# Substitutions in a minibinder against Planococcus dUTP diphosphatase

The target is dUTP diphosphatase from Planococcus.

Target sequence: MELSALFEKQQQLEAEIERNHPVRPGENRLKKQLLALIVELAEAANDWRGFKYWSVDQEAKETLLEEYCDVLHLFLAIGLRIGKTELPEGFVMLASEDVEDCLLDIFEEVPQIEWSSYCWNFSFYRFLELGDLLGFNWEQISDAYMAKHEINWQRQEAGY

Starting binder: QETLEEFMRRYRKFFEKGFKEGIRFFRKIFKRIIKAFEGGNPEDFEKAVRVAVLFFEDYLRDFIDENEPFLEELLEFVIEEKRKQ

A model of the two together, with the target as the first chain:
Amino acid sequence: MELSALFEKQQQLEAEIERNHPVRPGENRLKKQLLALIVELAEAANDWRGFKYWSVDQEAKETLLEEYCDVLHLFLAIGLRIGKTELPEGFVMLASEDVEDCLLDIFEEVPQIEWSSYCWNFSFYRFLELGDLLGFNWEQISDAYMAKHEINWQRQEAGY
Amino acid sequence: QETLEEFMRRYRKFFEKGFKEGIRFFRKIFKRIIKAFEGGNPEDFEKAVRVAVLFFEDYLRDFIDENEPFLEELLEFVIEEKRKQ
């Protein structure tokens, strides 16, 4: 897993966003990023569809990987803002976990990042486990990240 | 100049906050270990324990690093109070 390359790309985008949209005096940009992450995670959960017990259609949408990577972009952006750019080596994915527990853990811990940077470590690890549980390998995730990064970069150049 | 009582009150609030946060985190880690154990796969249980150790080490390192100024301040305060005796 080569997170350093993704963090480098995300740093370039964050610098461009800052240039176009400087943090204003008194603005809590971290809180906005945390809220955006929660919203994007909810959108990814909706694409996963597995919690929709009331529906005959519980199969994941083909856009799930793209939605997953929207959340990944925000985890990387938040990490850069709070000085977190890696996880310790030796972490392994647990085959016994399930998607609901991953999502609920991330939803609970992400708001706490404002008060405890370690919540980023835990929630990001759970998010990587989520990707594995959803059936994505690192090559798929990395490729989807790079494709979305290009779109986000073009939006900033266009004045978005 | 801060009195001993004011210092201890501030310090107690700091540890109470960290303790509450730590309990919530550790509960989640233990839940993962228990779930892996109940799943009956010894390899999953071993992985869950190994990950838990890494999280505990990582958490403690971050806690110490983020709170080093308070810990140094505490040490200085205790040394000064001991010297007065």

All structures and changes in binding here are computed, not measured.

## Round 1: Lys13Arg

Q: Binder Lys13, in helix 1, has no lasting contact with the target. Does Lys13Arg tend to improve or spoil predicted binding?

A: It seems to do neither. Arginine keeps the charge and likewise finds no partner, so the starting binder remains the working design.

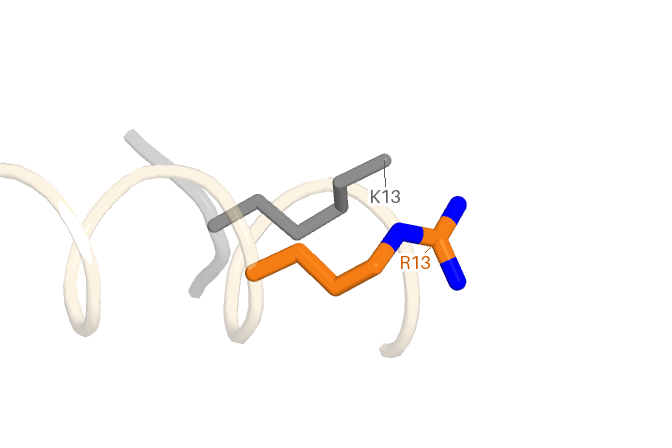
Lys13Arg, with the old side chain gray and the new one orange; target residues, blue in close-ups, are too distant to be drawn. Only one of the repeated predictions is pictured each time, with dashes for its possible hydrogen bonds; the description keeps to bonds found in a majority of the models.

## Round 2: Arg50Leu

Q: Binder Arg50, in helix 2, only grazes target Val92. After Arg50Leu, is the binder predicted to attach better?

A: No, about as before. Leucine makes no stable contact, suggesting that this position contributes little. Arg50 stays.

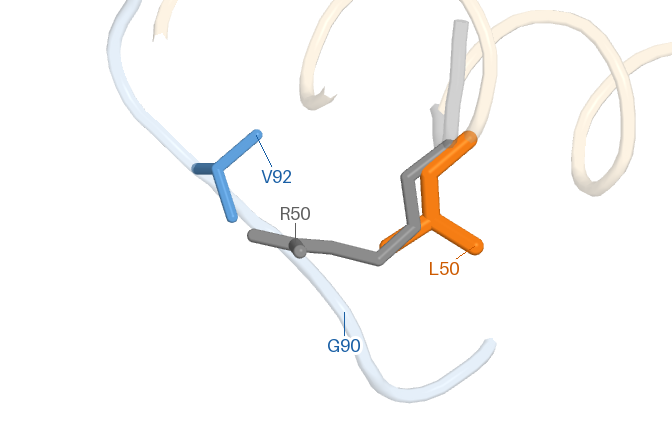
Arg50Leu near target Gly90 and Val92.

## Round 3: Arg32Val

Q: Binder Arg32, in helix 1, forms salt bridges with target Glu97 and Glu129 and lies against Leu94 and the like-charged Arg126. Does Arg32Val enhance predicted binding?

A: No, it reduces it, and the binder cannot be placed reliably. Short, uncharged valine presumably cannot replace the bridges to the glutamates. Arg32 stays.

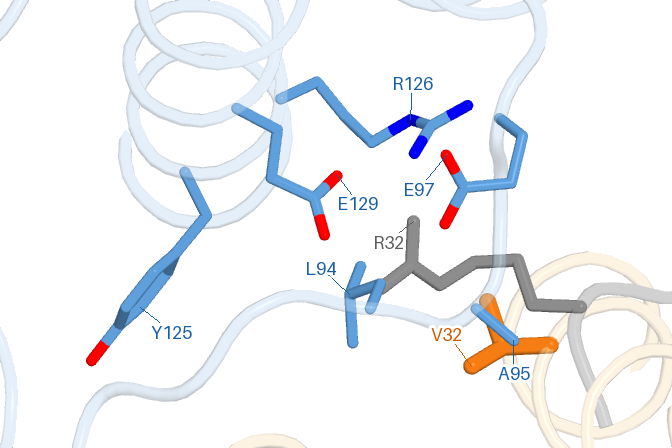
Arg32Val with target Leu94, Glu97, Arg126 and Glu129.

## Round 4: Phe25Leu + Val51Asn + Glu66Asp

Q: In helix 1, binder Phe25 rests on target Tyr118 and Phe122. In helix 2, Val51 meets target Phe91 and Tyr125, and Glu66 hydrogen-bonds to target Ser117. True or false: Phe25Leu + Val51Asn + Glu66Asp would favor binding in the model.

A: True, and this becomes the working design. Leu25 keeps both aromatic partners and adds target Glu109. Asn51 stays against Phe91 while hydrogen-bonding to Tyr125 and the backbone of target Val92. Asp66 retains the Ser117 bond. An amide plausibly suits an exposed loop backbone, but the gain cannot be assigned to any one substitution.

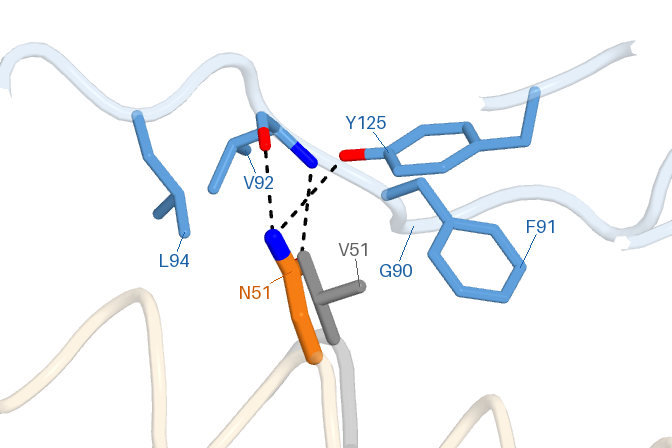
Val51Asn with target Phe91, Val92 and Tyr125.

## Round 5: Leu25Ala

Q: Binder Leu25 nestles against target Glu109, Tyr118 and Phe122. Is Leu25Ala predicted to be affinity-enhancing, affinity-reducing or neutral?

A: Strongly affinity-reducing, with no dependable placement of the binder. Alanine probably leaves a gap that either leucine or phenylalanine can fill. Leu25 stays.

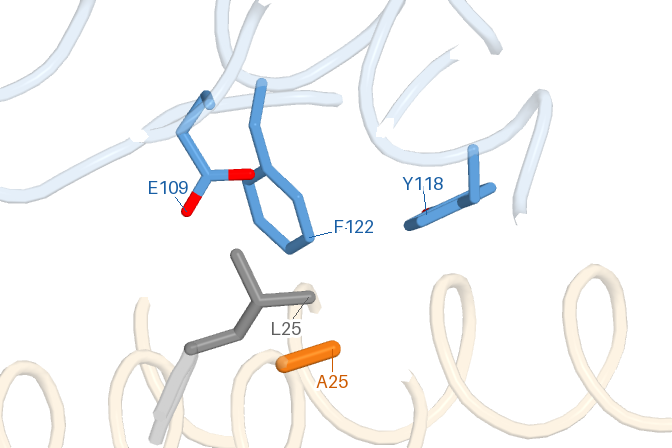
Leu25Ala with target Glu109, Tyr118 and Phe122.

## Round 6: Gly18Gln

Q: Binder Gly18, in helix 1, makes no regular contact with the target. Would Gly18Gln be expected to improve or spoil binding?

A: To improve it, and Gln18 joins the working design. It only brushes target Trp115 and Ser116, but binder Phe14 now meets Trp115 too. Glutamine's own contacts explain little; replacing flexible glycine may steady the helix.

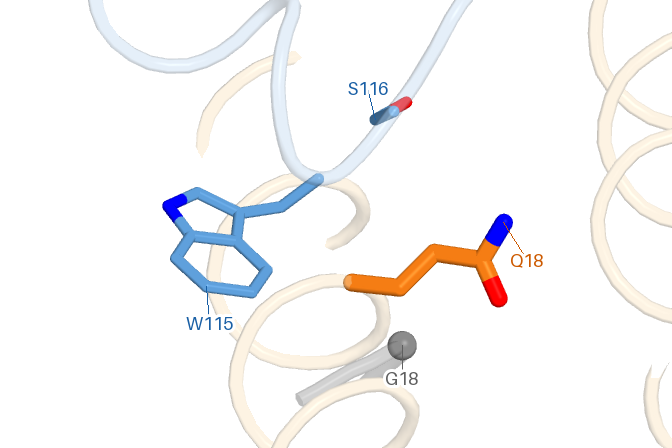
Gly18Gln beside target Trp115 and Ser116.

## Round 7: Asn51Asp

Q: Binder Asn51 touches target Phe91 and hydrogen-bonds to the Val92 backbone. With Asn51Asp, does the modelled binder attach better?

A: No, much less well. Asp51 loses both interactions and merely skims target Val92 and Leu94. Aspartate resembles asparagine in shape, but it cannot donate a hydrogen bond, and its charge is probably costly in a hydrophobic spot that tolerated neutral valine. Asn51 stays.

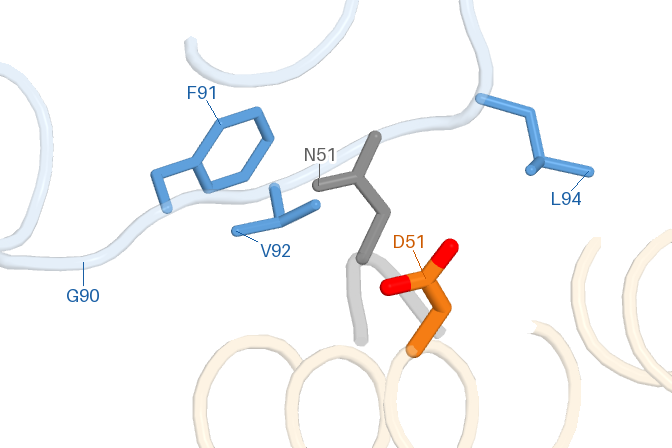
Asn51Asp with target Phe91, Val92 and Leu94.

## Round 8: Lys17Glu + Asn51Arg + Phe55Trp

Q: Binder Lys17, in helix 1, leans on target Trp115. In helix 2, Asn51 holds the target's Phe91–Val92 loop and Phe55 meets target Tyr118. Does Lys17Glu + Asn51Arg + Phe55Trp enhance computed binding?

A: No, it reduces it sharply, leaving the binder's position uncertain. Two bulkier side chains may crowd the helix 2 face, and position 17 reverses its charge, but these effects cannot be separated. None is kept.

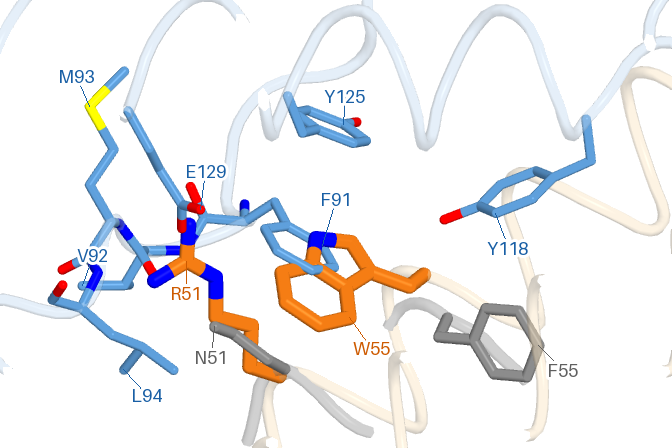
Asn51Arg and Phe55Trp, laid onto the earlier design's pose, near target Phe91, Val92, Tyr118 and Tyr125.

## Round 9: Arg24Tyr + Lys28Pro + Asn51Gln

Q: In helix 1, binder Arg24 forms a salt bridge with target Glu108, while Lys28 pairs with Asp105, Glu108 and Glu109 and touches Phe122. Binder Asn51 bonds to the target's Val92 backbone. True or false: Arg24Tyr + Lys28Pro + Asn51Gln is predicted to favor binding.

A: False; it would strongly disfavor binding, and no trustworthy arrangement emerges. Removing positive charges opposite an acidic patch and putting proline inside a helix are both plausible causes, and the longer amide at 51 may contribute. The working design stands.

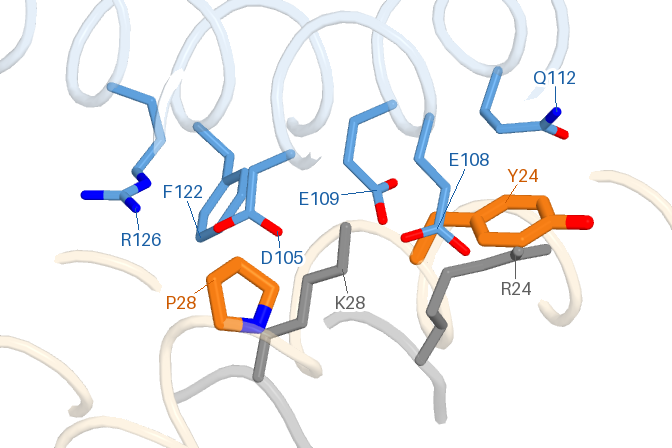
Lys28Pro and Arg24Tyr, laid onto the earlier design's pose, facing target Asp105, Glu108, Glu109 and Phe122.

## Round 10: Ala48Val

Q: Binder Ala48, in helix 2, lightly touches target Leu94. Would you class Ala48Val as enhancing, reducing or neutral for predicted affinity?

A: Greatly reducing. Valine makes fuller contact with Leu94, yet binder Lys35 loses its salt bridge to target Asp101, and binder Lys28 no longer rests against target Glu109. The branched side chain may shift the binder in a place with little spare room. Ala48 stays.

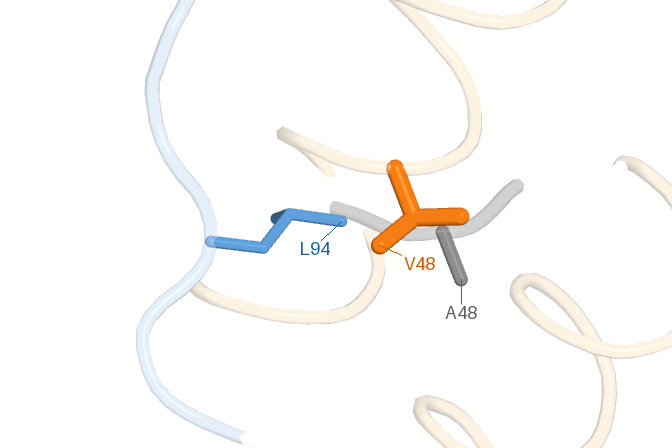
Ala48Val beside target Leu94.

## Round 11: Lys17Met + Gln18Glu + Tyr59Thr

Q: Binder Lys17 lies against target Trp115, and Gln18 brushes Trp115 and Ser116. In helix 2, binder Tyr59 contacts target Tyr118. Does Lys17Met + Gln18Glu + Tyr59Thr tend to help or harm modelled binding?

A: It harms it badly. Met17 still meets Trp115, and Glu18 and Thr59 both touch Tyr118, with a backbone hydrogen bond at 18. However, binder Phe55 and Asp58 lose their hold on Tyr118. Disturbed packing around this ring may be responsible, though no single substitution can be blamed. None is carried forward.

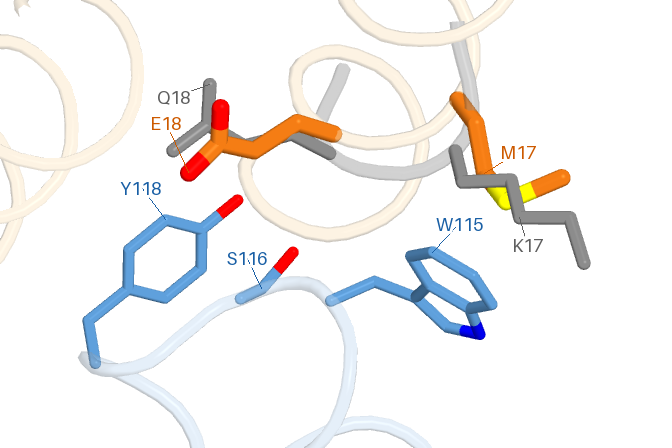
Gln18Glu and Lys17Met with target Trp115, Ser116 and Tyr118.

## Round 12: Asp62Leu

Q: Binder Asp62, in helix 2, forms a salt bridge with target Lys84 and touches Tyr118. After Asp62Leu, is the binder expected to attach better?

A: No, less well. Leucine lies against target Tyr118 and Asn121 but cannot pair with Lys84. The added nonpolar contact apparently fails to repay the lost bridge, so Asp62 stays.

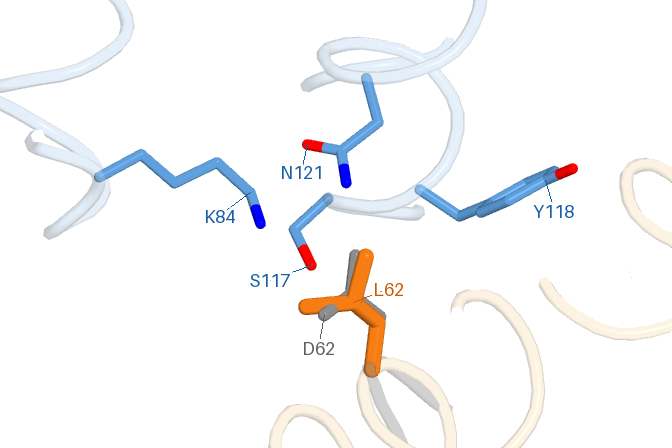
Asp62Leu with target Lys84, Tyr118 and Asn121.

## Round 13: Glu21Thr

Q: Binder Glu21, in helix 1, touches target Gln112 and Cys119 and sits near Glu109, another negative charge. Does Glu21Thr enhance predicted binding?

A: Yes, and Thr21 enters the working design. It keeps the Gln112 contact and hydrogen-bonds to target Trp115, while binder Gln18 gains a bond to the Trp115 backbone. A small, neutral hydroxyl side chain probably helps by relieving repulsion and supplying a polar partner.

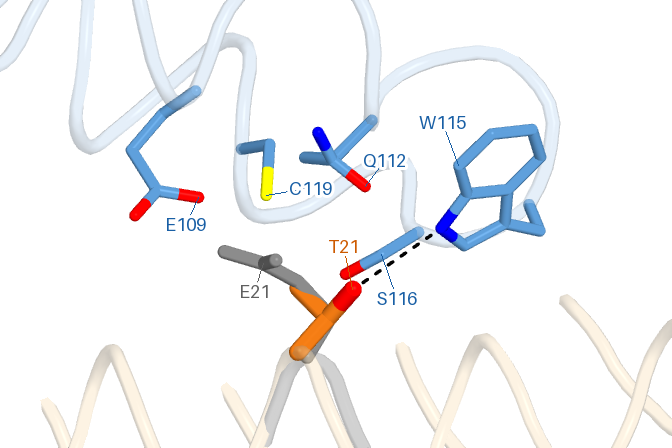
Glu21Thr with target Glu109, Gln112, Trp115 and Cys119.

## Round 14: Pro69Lys

Q: Binder Pro69, in helix 2, has no persistent target contact. True or false: Pro69Lys would favor computed binding.

A: False; it would disfavor it heavily. Lysine makes no lasting contact either, yet distant binder residues Phe14 and Gln18 let go of target Trp115. Local contacts do not explain this; proline may help set the binder's shape. Pro69 stays.

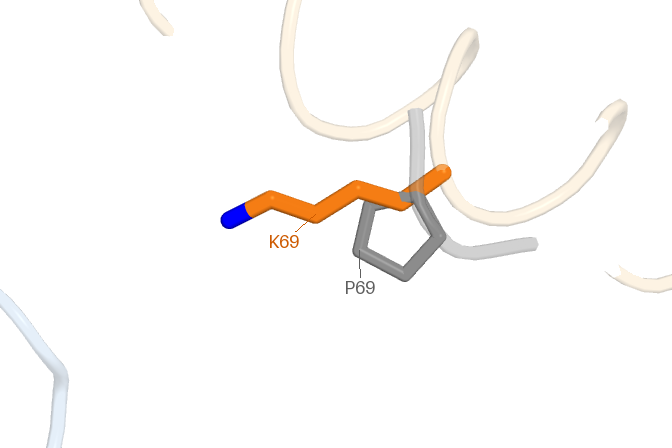
Pro69Lys, with the old binder laid onto the new pose and no target residue near enough to draw.

## Round 15: Gln18Thr + Arg32Met + Phe55Leu

Q: Binder Gln18 touches target Trp115 and bonds to its backbone, Arg32 pairs with target Glu97 and Glu129, and Phe55 rests on target Tyr118. Is Gln18Thr + Arg32Met + Phe55Leu predicted to be affinity-enhancing, affinity-reducing or neutral?

A: Markedly affinity-reducing. Thr18 loses Trp115, as do binder Phe14 and Thr21. Met32 touches target Glu97 and Arg126 without forming salt bridges. Leu55 meets target Phe91 and Tyr125, with a backbone bond to Tyr118. The lost bridges echo Arg32Val, but all three changes may contribute. None is kept.

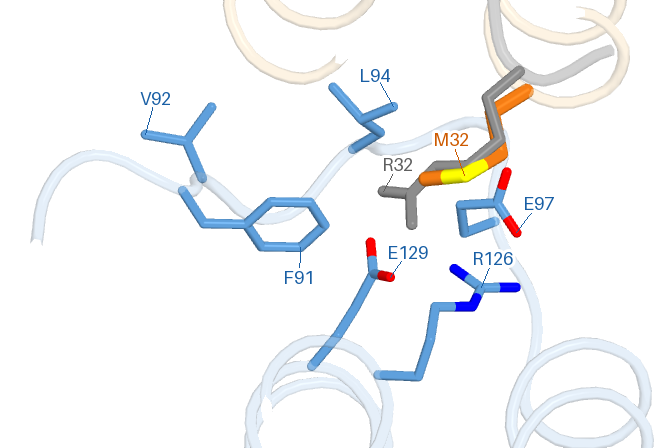
Arg32Met with target Leu94, Glu97, Arg126 and Glu129.

## The resulting design

The best design overall carries Gly18Gln + Glu21Thr + Phe25Leu + Val51Asn + Glu66Asp. It is predicted to bind far better than the starting binder, and its interface is modelled with confidence.

Final binder: QETLEEFMRRYRKFFEKQFKTGIRLFRKIFKRIIKAFEGGNPEDFEKAVRNAVLFFEDYLRDFIDDNEPFLEELLEFVIEEKRKQ

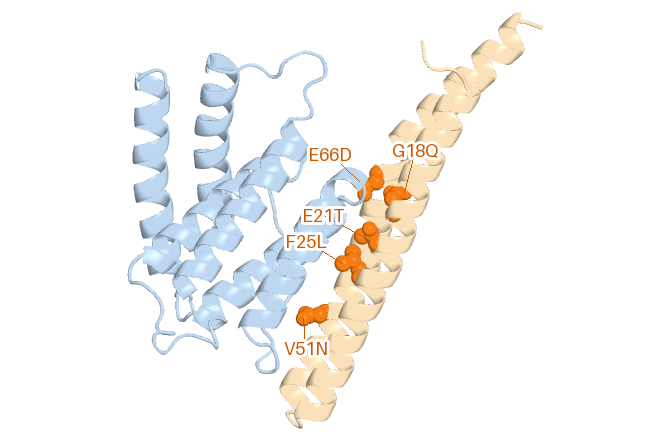
The final complex, with the target pale blue, the binder pale orange and side chains that differ from the start as orange spheres.

## What this target wants

On binder helix 1, the predictions favor positive side chains at 24, 28, 32 and 35, facing the target's acidic stretch from Glu97 to Glu109 and also Glu129. Only Arg32 was tested alone. They favor a sizeable hydrophobic residue at 25, beside Ile29, to cover target Phe122. Neutral, polar Gln18 and Thr21 join Phe14 and Lys17 around target Trp115.

On helix 2, they favor a small residue at 48 against target Leu94 and a neutral one at 51, where asparagine can bond to the Val92 backbone. Phe55, Asp58 and Tyr59 surround target Tyr118, an acid at 62 pairs with target Lys84, and Asp66 bonds to target Ser117.

The predictions argue against shrinking 25 to alanine, removing the charge at 32 or 62, placing an acid at 21 or 51, and enlarging 48 to valine. Binder positions 13 and 50 tolerate the substitutions tried, but lying outside the interface does not make a residue expendable, as Pro69 shows.